User: The target is the cobalamin-independent methionine synthase MetE N-terminal domain-containing protein.

Target sequence: MIDIQLTGIFPRSNELIKTTWDYEKGKIGKKDLENRIKQDAKHIIELQVKAGFKYTTDGMLLWQDLFRPFIENVDGITSGPLTRWFDNNTFFRKPIINDKLKTKERFIYKYIQTIPLSDKLFWKAILPGPFTFAKLSSNIYYDDFKKLLLDLSQIFKVEVEDLTNKGISFIQFNEPAITWYKLTDKELDFIKDVYKIITDDLNTKTCIHTYFGDASPVLSSLLDYPVDYIGIDFYSTTFEEIKNLSVSKGLLCGCIDARNSFLENPSNIFSFIKDIKEHMEPKDIIISPNCDLEFLPRNIAEKKVVILGNVLRMLEEKL

Starting minibinder: MKNWSDEDFTEFAKNFVFKLVEDGENEILEKLKEKFPEYDFMEDLEELVSNKEFVEYLKKLLKQ

Co-folded model of the target and the binder:
């Protein structure tokens, strides 16, 4: 099976930016803002449907960053300083963990707009991974990182169960910290156990997506994780270093550059996917941007969605 | 910001400043306001990101 997907937050339109300012200045009401957000989400979903996406996102327009819904809804977390994603020009509010983590109600689905444009649309949710969330938080409460991860795993478990029960059929965990830091086999084994907890009895397709860092040192370990897909940022991981590794599960191929406004040539991506299929023999292939399109110009991000559709059509015709 | 034209950076800067102001108090926004106090970052956004001095200063802050 070959599919195309988005991997993060989509850039806001100029219209949404202006409407948000008008609301904050008191010129319009909350209903006007909510209507504009729904209109922009509808447009982003329409763009994906026209391109041939099976699993769609609402562009994550309600997410100020990947961590923010957790900061806003999990007791024991407060908002810290605006922090750079490693050495990138993308940002998040650093979570500050200052008490035992707990929640009273499910919260992630409130940030997802499932607008039904046709008879049957399949929905993808994109979440932080628990390791990346914990590693990039300022922890002043837990005296053991493993205890923090285990408490997070329980929050993630009930949230992904809720998402599944509400009709989400694909869940991606964004884990750039797994490839950014040099992790030992022991650390990788513990993260695997965390994913066993989160995915236990889950009836939804799952992906761990890595980016910003080189996945080649850890890919063989990640392939043993209890998820359906492993995602790779091919702008940080060299294909030659991993091409001899046989893959017995799905591969999400991040081969559209979300940090470069240059429009990719569909024929080059087609050839690259053929090379991956020939050498690594993945069970299923997803073609995607390498990370969030959020900080690209909106018109460029939209054109990259069209490029994904063109690559999909080429692969369906010639494979 | 690989292969970015001046137009691409201007669109990036618009979205970036929007997100900084929406996010509220932060060190980057404070530095920008200290350097360019004559602008209302909400009302003058288009003019601000078209200012060459602003663009060069922002690139400096982002190590570009």
């Amino acid at each position: 099976m070959i599919d195309i997907q988005l991997t993060g937050i989509f850039p806001r339109s100029n219209e949404l930016i202006k409407t948000t300012w008008d609301y904050e200045k008191g010129k319009i009401g909350k209903k006007d803002l909510e209507n504009r957000i729904k209109q922009d989400a509808k447009h982003i979903i329409e763009l994906q449907v026209k391109a041939g996406f099976k699993y769609t996102t609402d562009g994550m327009l309600l997410w100020q960053d990947l961590f923010r819904p957790f900061i806003e809804n999990v007791d024991g977390i407060t908002s810290g300083p605006l922090t750079r994603w490693f050495d990138n020009n993308t940002f998040f509010r650093k979570p500050i963990i200052n008490d035992k983590l707990k929640t009273k109600e499910r919260f992630i689905y409130k940030y997802i707009q499932t607008i039904p444009l046709s008879d049957k649309l399949f929905w993808k949710a994109i979440l932080p991974g628990p390791f990346t969330f914990a590693k990039l938080s300022s922890n002043i409460y837990y005296d053991d990182f493993k205890k923090l991860l285990l408490d997070l795993s329980q929050i993630f478990k009930v949230e992904v169960e809720d998402l599944t029960n509400k009709g989400i059929s694909f869940i991606q965990f964004n884990e750039p910290a797994i490839t950014w830091y040099k992790l030992t086999d022991k650390e990788l084994d513990f993260i695997k156990d965390v994913y066993k907890i989160i995915t236990d009895d889950l009836n939804t397709k799952t992906c761990i997506h890595t980016y910003f860092g080189d996945a080649s040192p850890v890919l063989s370990s990640l392939l043993d994780y209890p998820v359906d897909y492993i995602g790779i940022d091919f702008y940080s991981t060299t294909f030659e270093e991993i091409k001899n590794l046989s893959v017995s599960k799905g591969l999400l191929c991040g081969c559209i550059d979300a940090r470069n406004s240059f429009l990719e040539n569909p024929s080059n991506i087609f050839s690259f996917i053929k090379d991956i299929k020939e050498h690594m023999e993945p069970k299923d292939i997803i073609i995607s941007p390498n990370c969030d399109l959020e900080f690209l110009p909106r018109n460029i991000a939209e054109k990259k969605v069209v490029i994904l559709g063109n690559v999909l059509r080429m692969l369906e015709e010639k494979l | 910001m690989k292969n970015w034209s001046d137009e691409d950076f201007t669109e990036f800067a618009k979205n970036f400043v929007f997100k900084l102001v929406e996010d509220g108090e932060n060190e980057i926004l404070e530095k920008l306001k200290e350097k360019f106090p004559e602008y209302d970052f909400m009302e003058d956004l288009e003019e601000l990101v078209s200012n060459k001095e602003f663009v060069e200063y922002l690139k400096k802050l982002l190590k570009q």

Expert: All structures and binding effects here are predicted from computer-generated interfaces, not measured.

User: The first mutant swaps the binder's K to E at position 2, F to Y at 18, E to Y at 22 and M to D at 42. Originally, K2 touches target N260, F18 and M42 meet target W21, and E22 pairs with target R12. Is this bad news for binding?

Expert: Neither good nor bad, as predicted, so the start remains the template. Y18 keeps its contacts, Y22 trades its salt bridge for packing against target T20 and E24, D42 pairs with target K25, and E2 has no steady partner. Gains and losses may cancel.

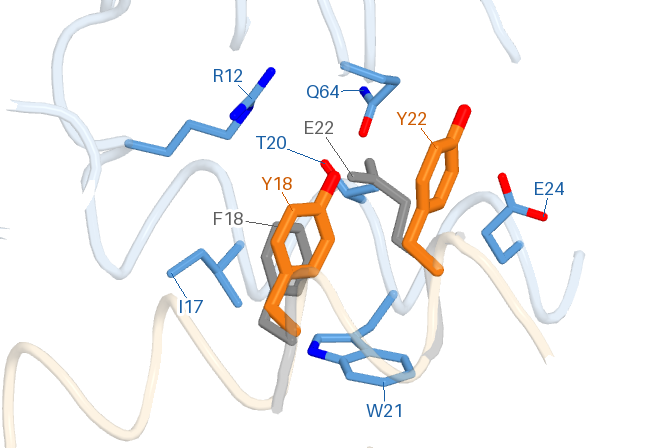
F to Y at 18 and E to Y at 22 near target R12, W21 and E24, with old side chains gray, new ones orange and target residues blue. Throughout, dashed lines are the polar contacts of just the one model drawn; some don't hold up in repeat predictions, and the text doesn't count them.

User: Take K to E at position 2 alone, in the loop touching target N260. Stronger or weaker?

Expert: Stronger in the prediction, making this the template. E2 finds no lasting contact, but binder L62 gains a backbone hydrogen bond to target R84, so the benefit may be indirect.

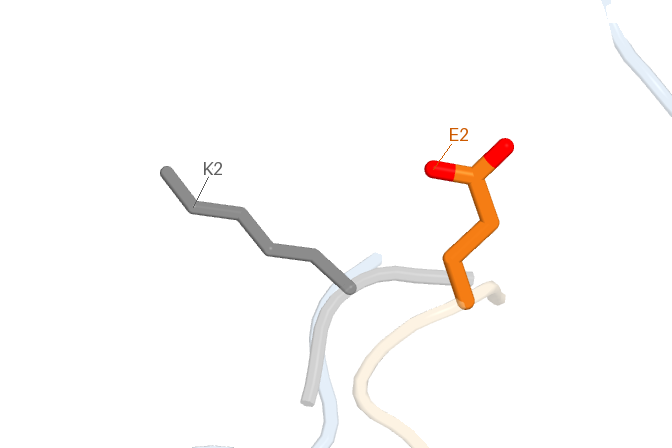
K to E at 2, with the old binder overlaid on the new pose.

User: Binder W4 rests on target L296, E25's backbone bonds to target R93, N26 touches target L82, and M42 meets target W21. Does swapping W to Y at position 4, E to P at 25, N to D at 26 and M to D at 42 impair binding?

Expert: Yes, predicted binding is impaired. D26 and D42 form salt bridges with target R93 and K25, but Y4 only grazes the surface and binder L62 leaves target F91. Lost packing probably outweighs the added charge pairs.

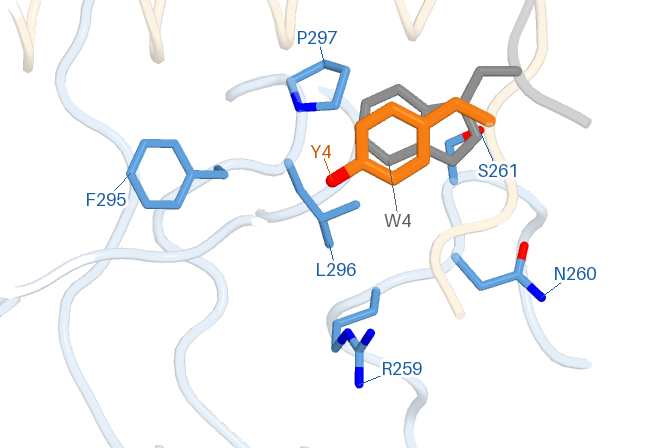
W to Y at 4 beside target S261, L296 and P297.

User: What's the effect of E to D at position 11 and M to Y at 42? The glutamate lies against target P297, the methionine against target W21 and K25.

Expert: Negative, by prediction. No reliable bound arrangement emerges, so contacts cannot explain why.

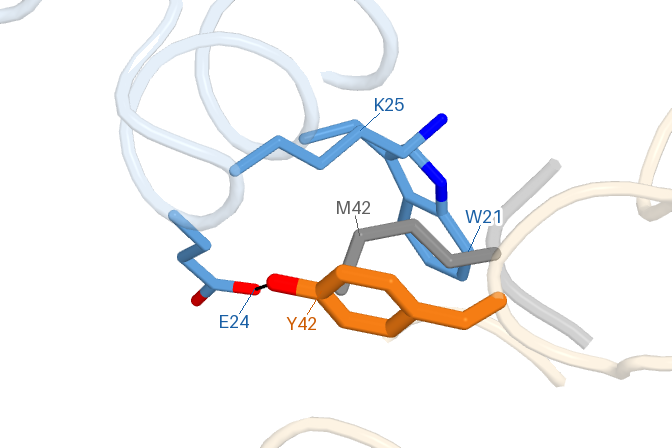
M to Y at 42 near target W21 and K25.

User: Binder E22 pairs with target R12 and touches target Q64. What does E to D at position 22 do to affinity?

Expert: Nothing meaningful; predicted affinity holds steady, and the template stays. The shorter acid loses the salt bridge and sits near target E24's like charge, but a hydrogen bond to target Q64 may compensate.

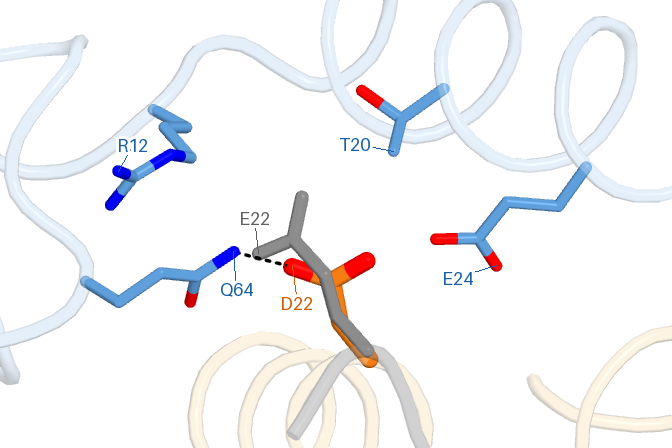
E to D at 22 among target R12, E24 and Q64.

User: Next come W to H at position 4, K to H at 19, G to W at 24 and L to N at 62. In order, the old residues touch target L296, pair with E294, skim R93 and rest on F91. Is that bad news?

Expert: Yes, very bad for predicted binding, with no dependable pose. Losing hydrophobic packing and a salt bridge, or crowding a glycine loop, could each contribute.

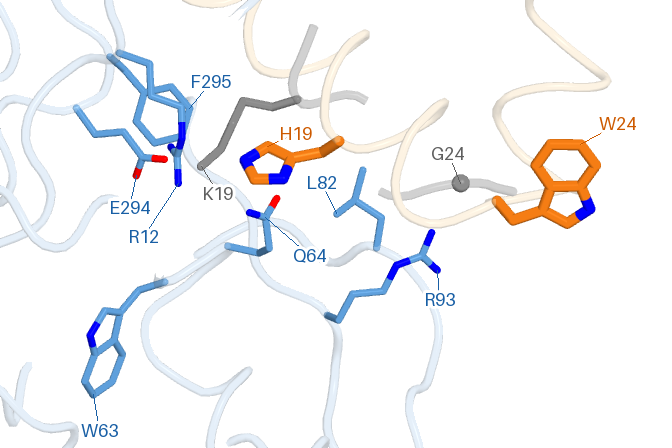
K to H at 19 and G to W at 24 near target Q64, R93 and E294.

User: Consider K to E at position 19, F to Y at 41, M to L at 42 and L to F at 62. K19 pairs with target E294, F41 brushes target W21, M42 leans on it, and L62 meets target F91. Stronger or weaker?

Expert: Far weaker, as modelled, and no convincing complex forms. An acid facing target E294 plausibly repels it, though that swap is not isolated.

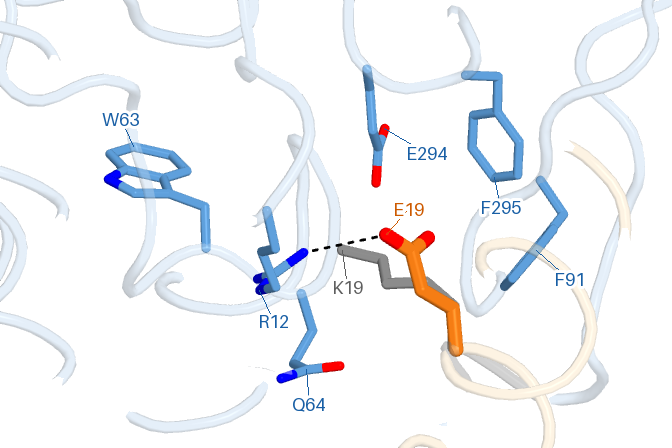
K to E at 19 near target R12, E294 and F295.

User: In the binder's first helix, L20 grazes target L82 and E22 pairs with target R12. Do L to M at position 20 and E to Y at 22 impair binding?

Expert: No, they improve predicted binding and enter the template. M20 nestles against target L82 and F91, while Y22 lies along target T20, E24 and Q64, hydrogen bonding to E24. Tyrosine may suit that acidic neighbor better than glutamate, but it also appears in the neutral first mutant, so neither swap earns sole credit.

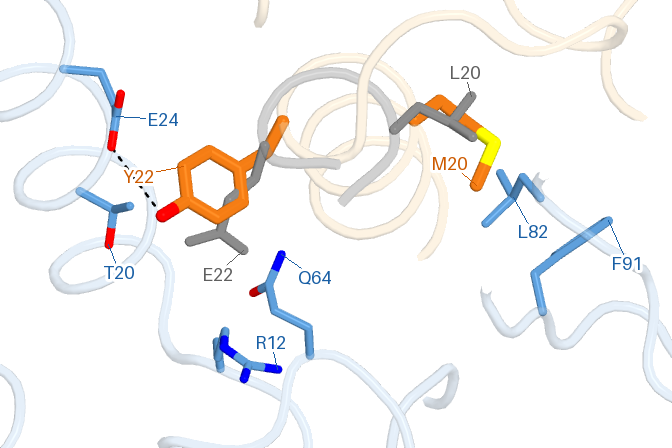
L to M at 20 and E to Y at 22 with target T20, E24, L82 and F91.

User: What's the effect of W to F at position 4, F to I at 16, M back to L at 20 and I to L at 28? W4 covers target S261, L296 and P297; the others all touch target F91.

Expert: Positive, the predictions say, and this becomes the template. F4 retains target S261 and L296, I16 and L28 retain target F91, and L20 makes little contact. Binder E2 and N3 gain hydrogen bonds to target N89 and R259, although K19 loses its salt bridge. The smaller ring may let the binder's N-terminus settle closer.

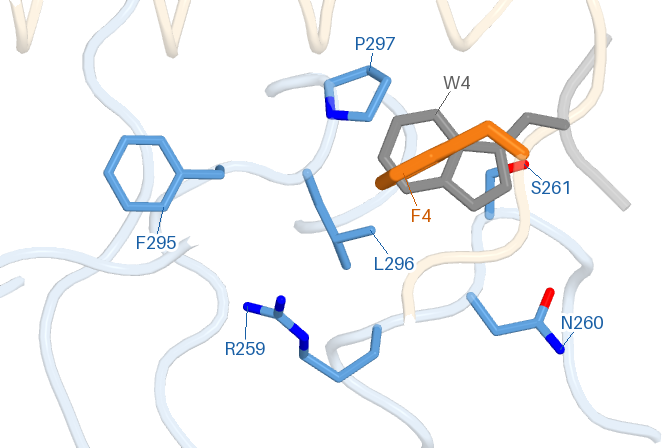
W to F at 4 beside target R259, S261 and L296.

User: Binder E25's backbone bonds to target R93, and L28 sits against target F91. What do E to W at position 25 and L to F at 28 do to affinity?

Expert: They sharply lower predicted affinity, leaving no trustworthy pose. The larger rings may not fit, but there are no contacts to confirm it.

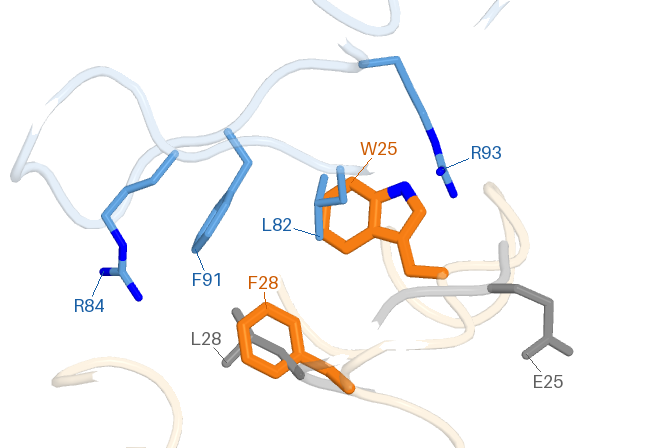
E to W at 25 and L to F at 28 near target F91 and R93.

User: In the binder's fourth helix, V55 has no steady target partner and L61's backbone bonds to target R84. Are V to Q at position 55 and L to I at 61 bad news?

Expert: No, good news for predicted binding, and both join the template. Q55 stays unengaged and I61 keeps the bond. Binder K14 gains a hydrogen bond to target N14, but the swapped residues' own contacts do not explain the improvement.

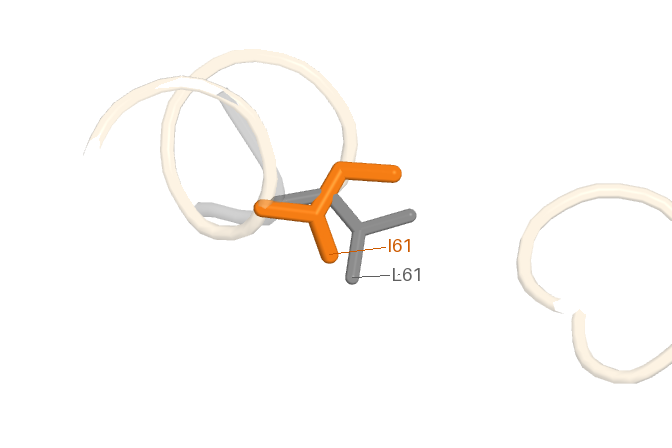
L to I at binder position 61.

User: Binder E2 bonds to target N89, and D23 forms salt bridges with target R68 and R93. With E to Y at position 2 and D to F at 23, is binding stronger or weaker?

Expert: Weaker, as computed. Y2 reaches target N89, R259 and F295, and F23 touches target Q64, D65, L82 and R93. That packing apparently cannot replace the lost hydrogen bond and arginine pairings.

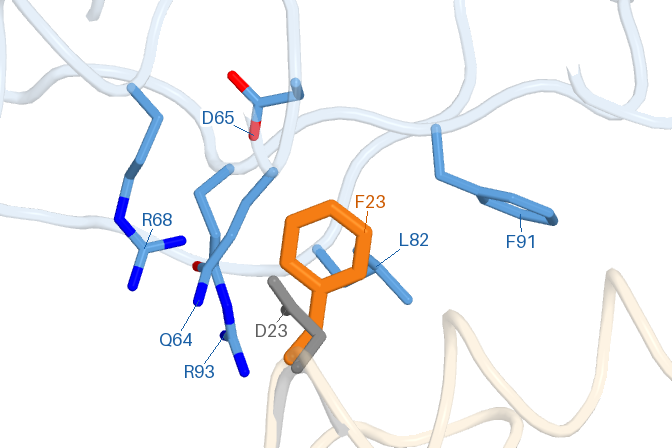
D to F at 23 among target D65, R68 and R93.

User: Binder D8 hydrogen bonds to target S261, and L28 contacts target F91. Do D to Q at position 8 and L to T at 28 impair binding?

Expert: Yes, predicted binding suffers greatly. Q8 keeps the bond, but T28 loses touch with the target and the binder's N-terminus rearranges. Threonine is probably too small and polar for target F91, though either swap could be responsible.

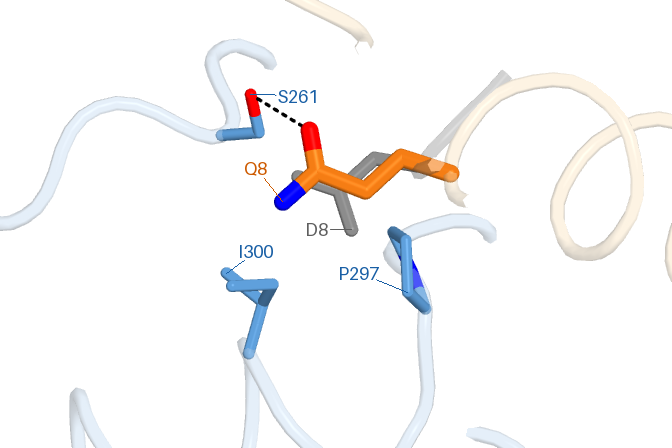
D to Q at 8 beside target S261, P297 and I300.

User: Binder F12 rests on target F295, and L20 skims target L82. What's the effect of F to Y at position 12 and L to M at 20?

Expert: Strongly negative, by prediction. Y12 keeps its packing and bonds to target N89's backbone, while binder E2 loses that residue and M20 hardly touches the target. Since M20 also appears in an improved mutant, the likelier cause is the new hydroxyl displacing the binder's N-terminus.

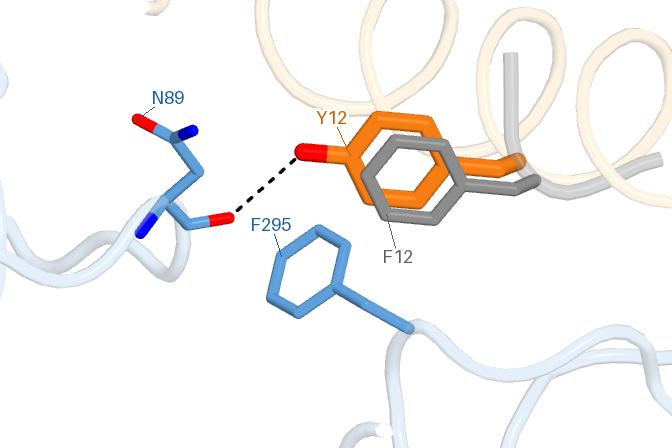
F to Y at 12 beside target N89 and F295.

User: Which design is best overall?

Expert: The template carrying E2, F4, I16, Y22, L28, Q55 and I61, with a confidently modelled interface and far better predicted binding than the start: MENFSDEDFTEFAKNIVFKLVYDGENELLEKLKEKFPEYDFMEDLEELVSNKEFQEYLKKILKQ

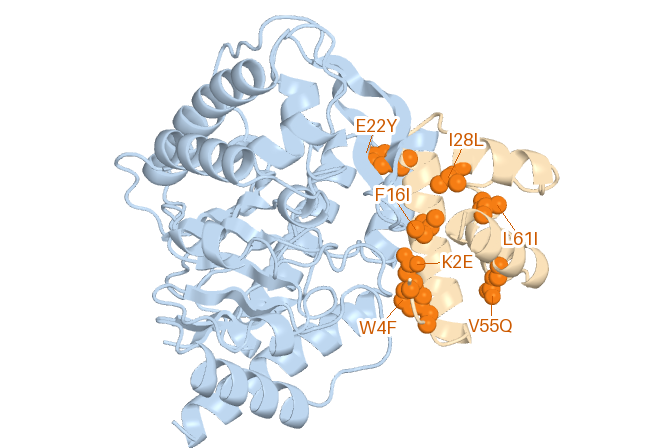
The final complex, with the target pale blue, the binder pale orange and changed side chains as orange spheres.

User: What does this target want from a binder?

Expert: The predictions favor hydrophobic side chains at binder positions 12, 16 and 28 against target F91 and F295, at 4 against target L296, and at 18 and 42 against target W21. Around these, they favor binder D23 between target R68 and R93, Y22 beside target E24, D8 at target S261, and keeping binder E2, K19 and L62.

They disfavor tyrosine at binder position 12, an acid at 19, losing the charge at 23, bulky rings at 24, 25 or 28, and a small polar residue at 28. These cautions all come from combined swaps, so individual blame remains an inference.